User: A small alanine, with binder side chains gathered around it, marks the site on this target, the 23S rRNA (uridine(2479)-2'-O)-methyltransferase from Lentisphaerota.

Target sequence: MLSGRLRKWMALLDNRHARKKSGLVLAEGLRCCQEAIVRRPDWLEAVLMTSDFAASSANVEILAKLSEYGLEPVILAEREFSRLNETEHPQGIMAVLRRPEWTLPTSLPEPFALILDQVAEPGNLGTILRTAWAVGLPSVWLVKGGADPYAPKVIRAGMGAQFALELAWFPDLAAAAQCLLELGGNRLWCAMPQAELSLYDERFSLAGGGLVIGNEARGVSAPELGTAVTIPMPGEAESLNAAQAATVFLCDYCLRRRK

Starting minibinder, 89 residues: GLKVESPGDPETRIKIFTKNIADYKKALEENPNNMEPFLAPLKLMYRLIKQIVKEFKKQGEPEKYIKKLEKLADKVQALIDIVEAALAQ

Predicted starting complex, target first:
Amino acid sequence: MLSGRLRKWMALLDNRHARKKSGLVLAEGLRCCQEAIVRRPDWLEAVLMTSDFAASSANVEILAKLSEYGLEPVILAEREFSRLNETEHPQGIMAVLRRPEWTLPTSLPEPFALILDQVAEPGNLGTILRTAWAVGLPSVWLVKGGADPYAPKVIRAGMGAQFALELAWFPDLAAAAQCLLELGGNRLWCAMPQAELSLYDERFSLAGGGLVIGNEARGVSAPELGTAVTIPMPGEAESLNAAQAATVFLCDYCLRRRK
Amino acid sequence: GLKVESPGDPETRIKIFTKNIADYKKALEENPNNMEPFLAPLKLMYRLIKQIVKEFKKQGEPEKYIKKLEKLADKVQALIDIVEAALAQ
Repeated sequence: MLSGRLRKWMALLDNRHARKKSGLVLAEGLRCCQEAIVRRPDWLEAVLMTSDFAASSANVEILAKLSEYGLEPVILAEREFSRLNETEHPQGIMAVLRRPEWTLPTSLPEPFALILDQVAEPGNLGTILRTAWAVGLPSVWLVKGGADPYAPKVIRAGMGAQFALELAWFPDLAAAAQCLLELGGNRLWCAMPQAELSLYDERFSLAGGGLVIGNEARGVSAPELGTAVTIPMPGEAESLNAAQAATVFLCDYCLRRRK
Repeated sequence: GLKVESPGDPETRIKIFTKNIADYKKALEENPNNMEPFLAPLKLMYRLIKQIVKEFKKQGEPEKYIKKLEKLADKVQALIDIVEAALAQ
């Protein structure tokens, strides 16, 4: 009934251990597959598709690209494909990738390091990665304890940003802070709901430093490692979620610098 | 190899391939000086139809559907021939 390969791929959907053990990543949908195929062809292990996708002239460019790489698509029956997809209206394509092992950064990310300290909601993580990509950050640093950046939900929310960005992983915030210092970083900023300094303060500058976005419920895990900074909130709503906060800091930086 | 475990419904397959072939024909007419990108996709569609025919034969589907699909494969081959002739120039 199910092939051993299909069972292996199905395990990647909701099993972080299976993804870590295999090093395999599933990217669902045309947009995410296009980004993966174009940016990480060396990671491609398989491209899965339905008969309808494979036969459509709308898909000539991606099919021709796969042929250039010598990659034979795997045609799945609709029933098999539906067991791998998580969307209501699947587009009929999915990529299986093998990611490389985590490596430490060797240079300070310019203009600054964005550090995600245990961002736990897949939607928030994906949105932050997409936003970092859109504003031109080359990398994002992740601290153990948050959502898996290669979980299918996160990839879908990030629209394939994971394939454009260089992602780094750290066991804790102290390790990330130490790495920043060793690479010549000048300051670590911790985004907090309350702080003496706001992002409008002339003493606040991201350039050459790092910005920490904390866990949605617990905040920054080791706030003493940096200087607190806040987004002023004149209204009565509760604090911004992690993705909203990250977006404000990233866009404020980009607009001020006109990049 | 090209693996097709469930070929689906024969009437649906015929409708879909008929539309796709018409779409390819129009795309080739619109791109007379850039046909090379279409070659591999057309060859894939040819192989896909042939494999689906094999699966329908195994399932005992009526011969009328088999014949229609085989004619569609012939139409795909004709498009392949057009592209290969253009590339030989």

How do they fit together?

Advisor: All structures and binding effects here are computed, and none is measured. That alanine is target A55, met by F17 and N20 from the binder's first helix and M45 from its second. Binder Y24, F38 and P41 surround target V60, while binder R13 and R47 form salt bridges with target D52 and E72, respectively.

User: Is the first mutation, P7Q, bad news for binding?

Advisor: No, it's predicted to be good news, and it gives us the current lead. The binder's loop proline has no lasting target contact, while glutamine grazes target E78 and R79. Binder L48 gains target A54, and binder E5 leaves the like-charged target E80, although the R13 salt bridge and binder L44's contact with target P73 go. Removing proline may let the loop settle more comfortably.

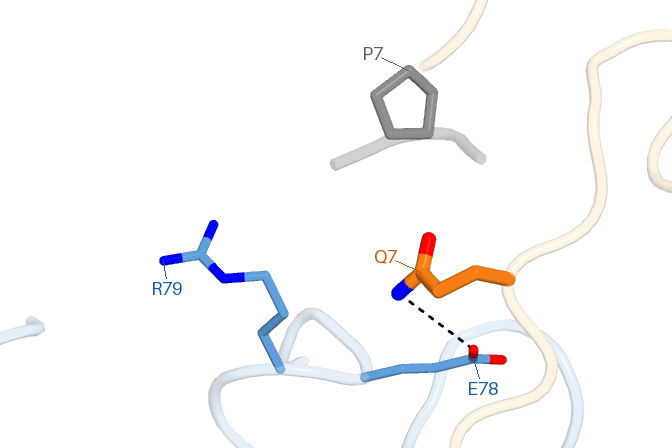
P7Q near target E78 and R79, with the old side chain gray, the new one orange and target residues blue. Here and below, any dashes link polar atoms that lie close in one sampled model; the description keeps to bonds found in a majority of the models.

User: Is binding worse or better with M45G?

Advisor: Far worse in the prediction, so M45 stays. Methionine rests against target A55, whereas glycine makes no stable contact and the binder shifts position. Glycine probably leaves a gap, and its flexibility may also weaken the second helix.

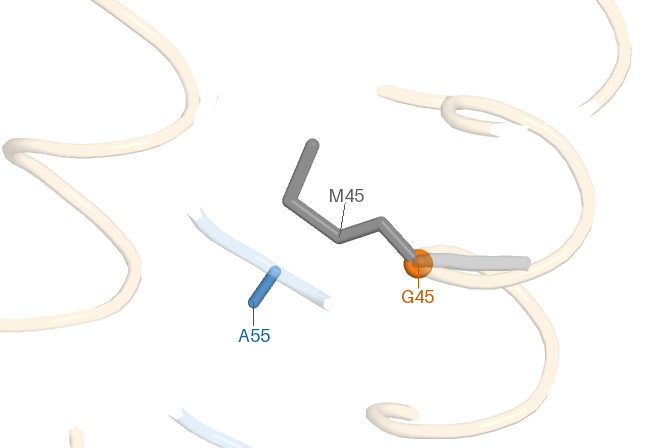
M45G with target A55.

User: Does V4M help or hurt?

Advisor: Neither, as modelled, so the current lead stands. Both valine and methionine lack a steady target contact at this binder loop position, so the longer chain apparently finds nothing to grip.

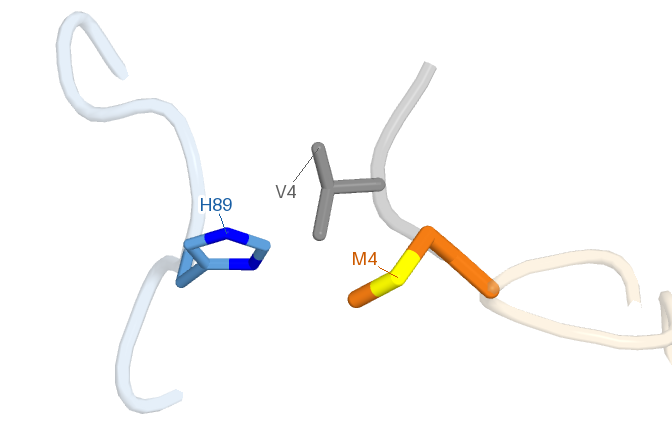
V4M with target H89, the old binder laid onto the new pose.

User: Would K3L help or hurt the interaction?

Advisor: Neither, really: predicted binding is about level, and K3 stays. The binder's loop lysine has no regular partner here, while leucine leans on the target's L2. A new hydrophobic contact need not improve a design.

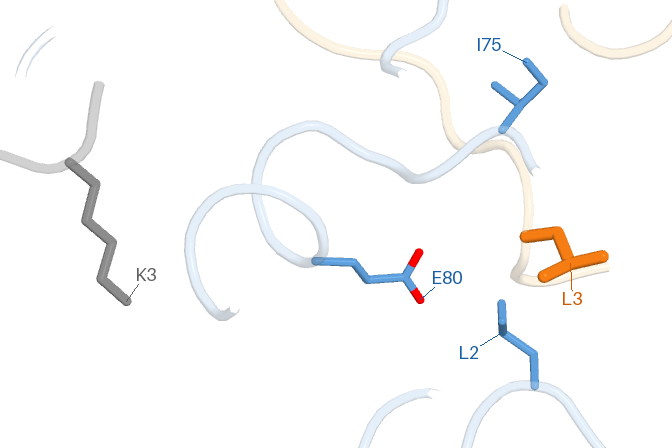
K3L with target L2, I75 and E80, the old binder laid onto the new pose.

User: True or false: R47H would outperform the current lead.

Advisor: False, it is predicted to underperform, so R47 is kept. Arginine reaches from the binder's second helix to pair with target E72. Histidine, shorter and mostly uncharged, holds no target contact, and binder L48 also loses target A54. The missing salt bridge is the likely cost.

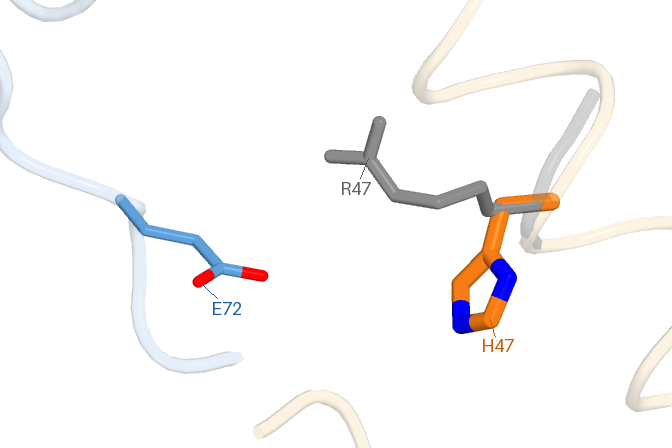
R47H with target E72.

User: Is S6T/M45F bad news for binding?

Advisor: No, the prediction is good news, and this becomes the current lead, with P7Q retained. In the binder's loop, threonine gives up serine's faint contact with target E78. In the second helix, phenylalanine covers target A55 as methionine does. A broad, rigid ring may suit alanine's small methyl group, but the mutations arrive together, so neither can take the credit alone.

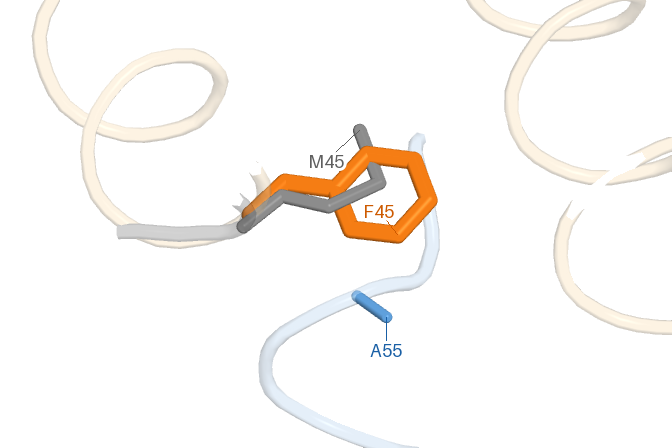
M45F with target A55.

User: Is binding worse or better with L2A in the binder?

Advisor: Neither; computed binding is essentially unchanged, and the mutation is left out. In the current lead this loop leucine only brushes target I75, and alanine loses that touch. Binder L48 also lets go of target A54 and I75, suggesting that these contacts contribute little.

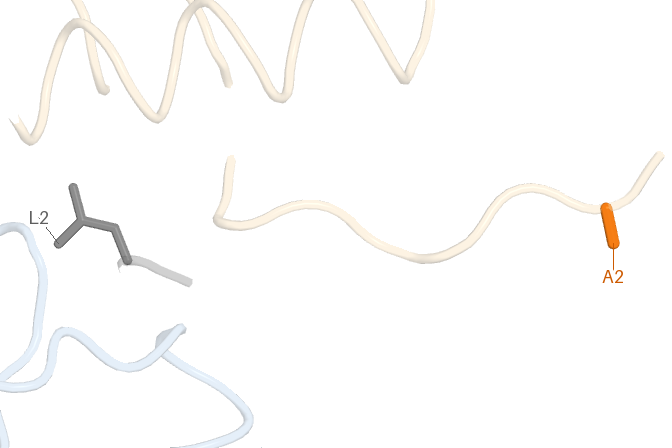
Binder L2A, the old binder laid onto the new pose, with no target residue close enough to draw.

User: Does K3E help or hurt?

Advisor: Neither, by the prediction, so lysine stays. Binder K3 now has a salt bridge with target E80, and glutamate puts a like charge there instead. Binder L48 again loses target A54 and I75. The contacts don't explain the tie, though water may screen charges on this loop.

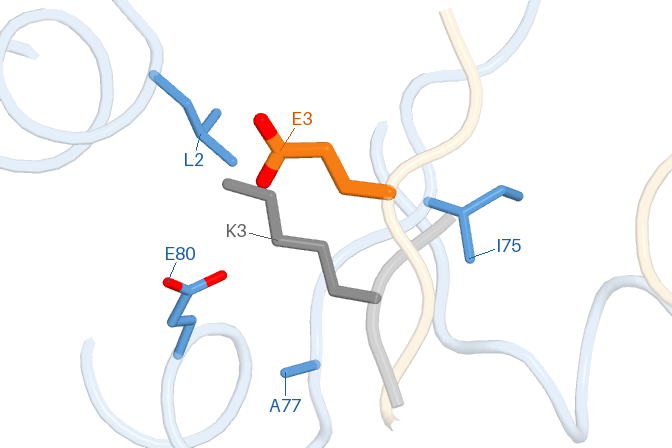
K3E with target L2, I75, A77 and E80.

User: Would Y24D help or hurt the interaction?

Advisor: Hurt, and badly, according to the prediction, so Y24 remains. This tyrosine on the binder's first helix lies across target S56, S57 and V60. With aspartate, the binder cannot be placed reliably, so there are no new contacts to read. A short, charged side chain is presumably a poor substitute for a ring covering valine.

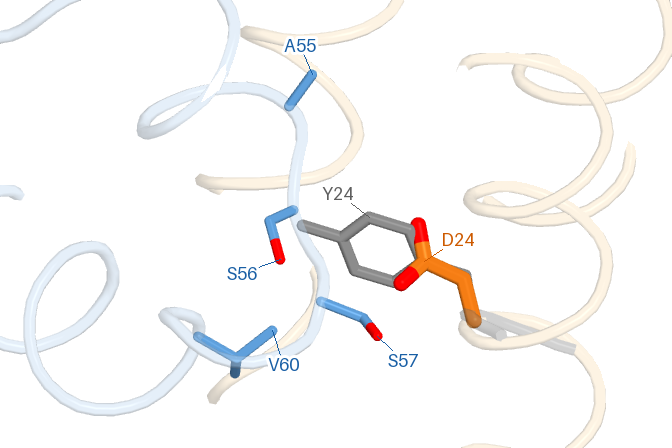
Y24D laid onto the earlier design's pose, with target A55, S56, S57 and V60.

User: True or false: G1I/E5W would outperform the current lead.

Advisor: False, the two are expected to tie, and neither mutation is carried forward. At the binder's tip, a light touch on target I75 becomes one on E72. Binder E5 only skims target A77 and E78, whereas tryptophan lies against target L2 and E80, and its backbone hydrogen-bonds to that of target I75. Binder V4 gains target I75 and binder R13 hydrogen-bonds to target S51, but binder L44 and L48 both lose target A54. The gains and losses may cancel.

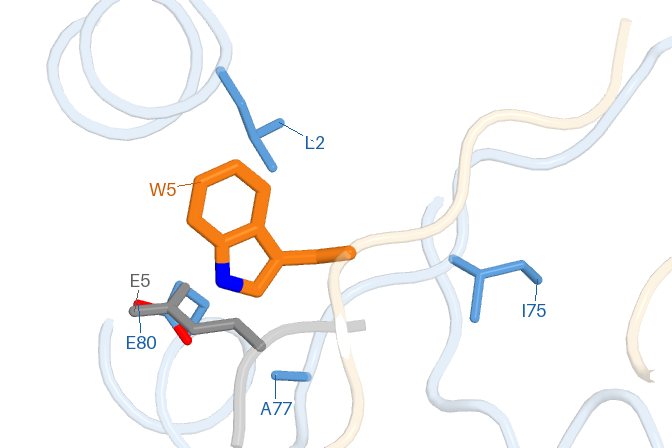
E5W with target L2, I75, A77 and E80, the old binder laid onto the new pose.

User: Is F56Y/K68E bad news for binding?

Advisor: No, the prediction is neither good nor bad, so the current lead holds. These positions, in the binder's second and third helices respectively, have no persistent target contact before or after, which probably explains the level result. Binder L48 loses target A54 without evident cost.

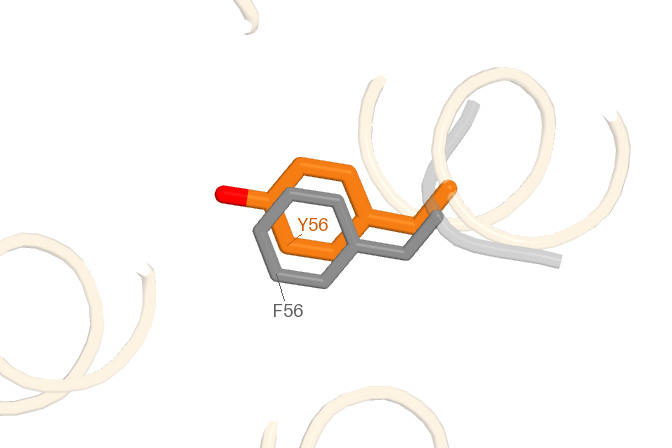
Binder F56Y, with no target residue close enough to draw.

User: Is binding worse or better with E5N?

Advisor: Worse, as computed, so E5 stays. The binder's loop glutamate lightly touches target A77 and E78, and asparagine touches target S51 and E78 just as lightly. Removing a negative charge near a glutamate might seem helpful, and these contacts don't account for the decline.

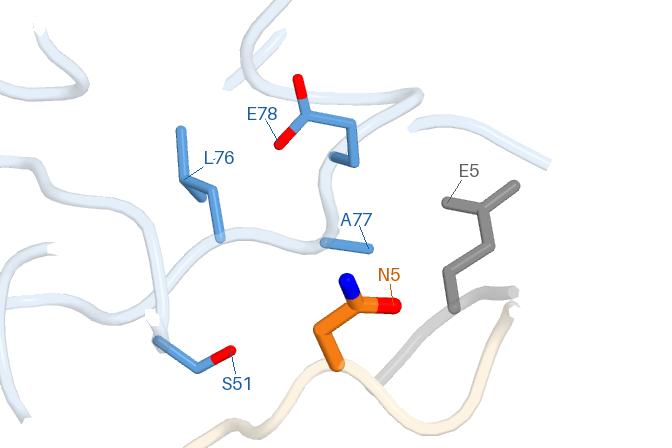
E5N with target S51, L76, A77 and E78, the old binder laid onto the new pose.

User: Does G8E help or hurt?

Advisor: It helps predicted binding and joins the current lead. Neither residue at this binder loop position keeps contact with the target. Binder N20 loses its hydrogen bond to the backbone of target A55 while still resting on that residue, and binder L48 loses target A54 and I75. None of this explains the gain, although replacing glycine might restrain the loop.

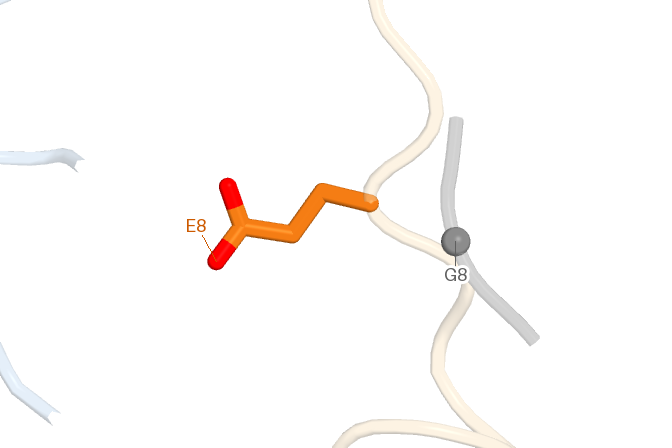
Binder G8E, with no target residue close enough to draw.

User: Would N20F help or hurt the interaction?

Advisor: It is predicted to hurt severely, so N20 is retained. Asparagine on the binder's first helix sits against target A55, while the phenylalanine variant yields no trustworthy arrangement of the complex. The ring may be too bulky for this spot, even though one fits against the same alanine from binder position 45.

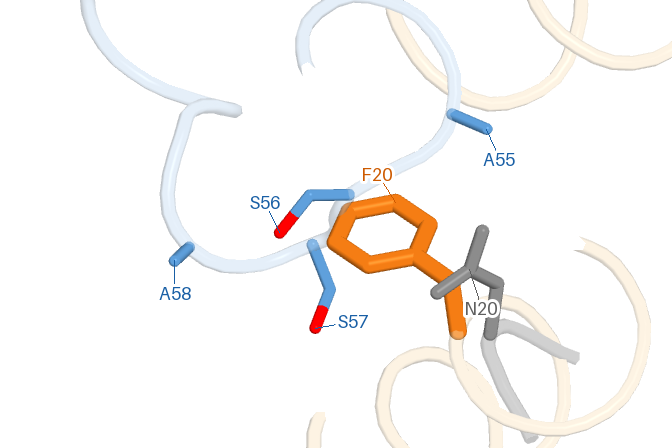
N20F laid onto the earlier design's pose, with target A55, S56, S57 and A58.

User: True or false: P37E would outperform the current lead.

Advisor: False, this round is a predicted tie, and P37 stays. Proline in the binder's second helix just reaches target V60 and A64. Glutamate sits more fully against V60, perhaps through its methylene groups, with no apparent benefit.

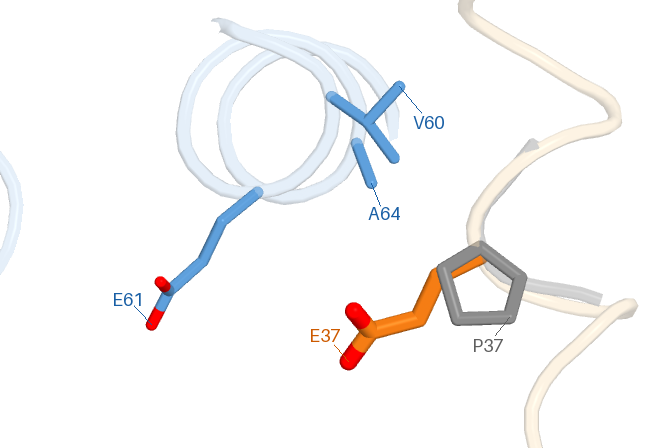
P37E with target V60, E61 and A64.

User: Which design is best overall, and what does this target want from a binder?

Advisor: The best carries S6T/P7Q/G8E/M45F. It is predicted to bind far better than the start, with a confidently modelled interface.

Final sequence: GLKVETQEDPETRIKIFTKNIADYKKALEENPNNMEPFLAPLKLFYRLIKQIVKEFKKQGEPEKYIKKLEKLADKVQALIDIVEAALAQ

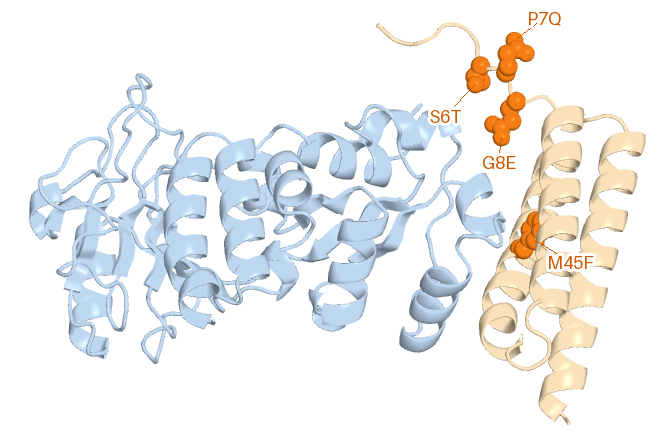
The whole final complex, with the target pale blue, the binder pale orange and side chains that differ from the start as orange spheres.

The predictions favor two helices covering the patch around target A55 and V60. On the binder, they favor a large hydrophobic side chain at position 45, a compact one such as asparagine at 20, tyrosine at 24 across target S56, S57 and V60, and arginine at 47 to reach target E72.

Binder F17 on target A55, F38 and P41 around target V60, L44 on target A54 and P73, and L48 on target S51 complete the hydrophobic face, though no round tests them. In the binder's opening loop, the predictions favor Q7 and E8, while extra hydrophobic contacts bring no net gain.

The changes to avoid, by these predictions, are stripping the side chain from binder position 45, replacing the ring at 24 with a short acid, putting a bulky ring at 20, giving up the salt bridge at 47, and placing asparagine at 5.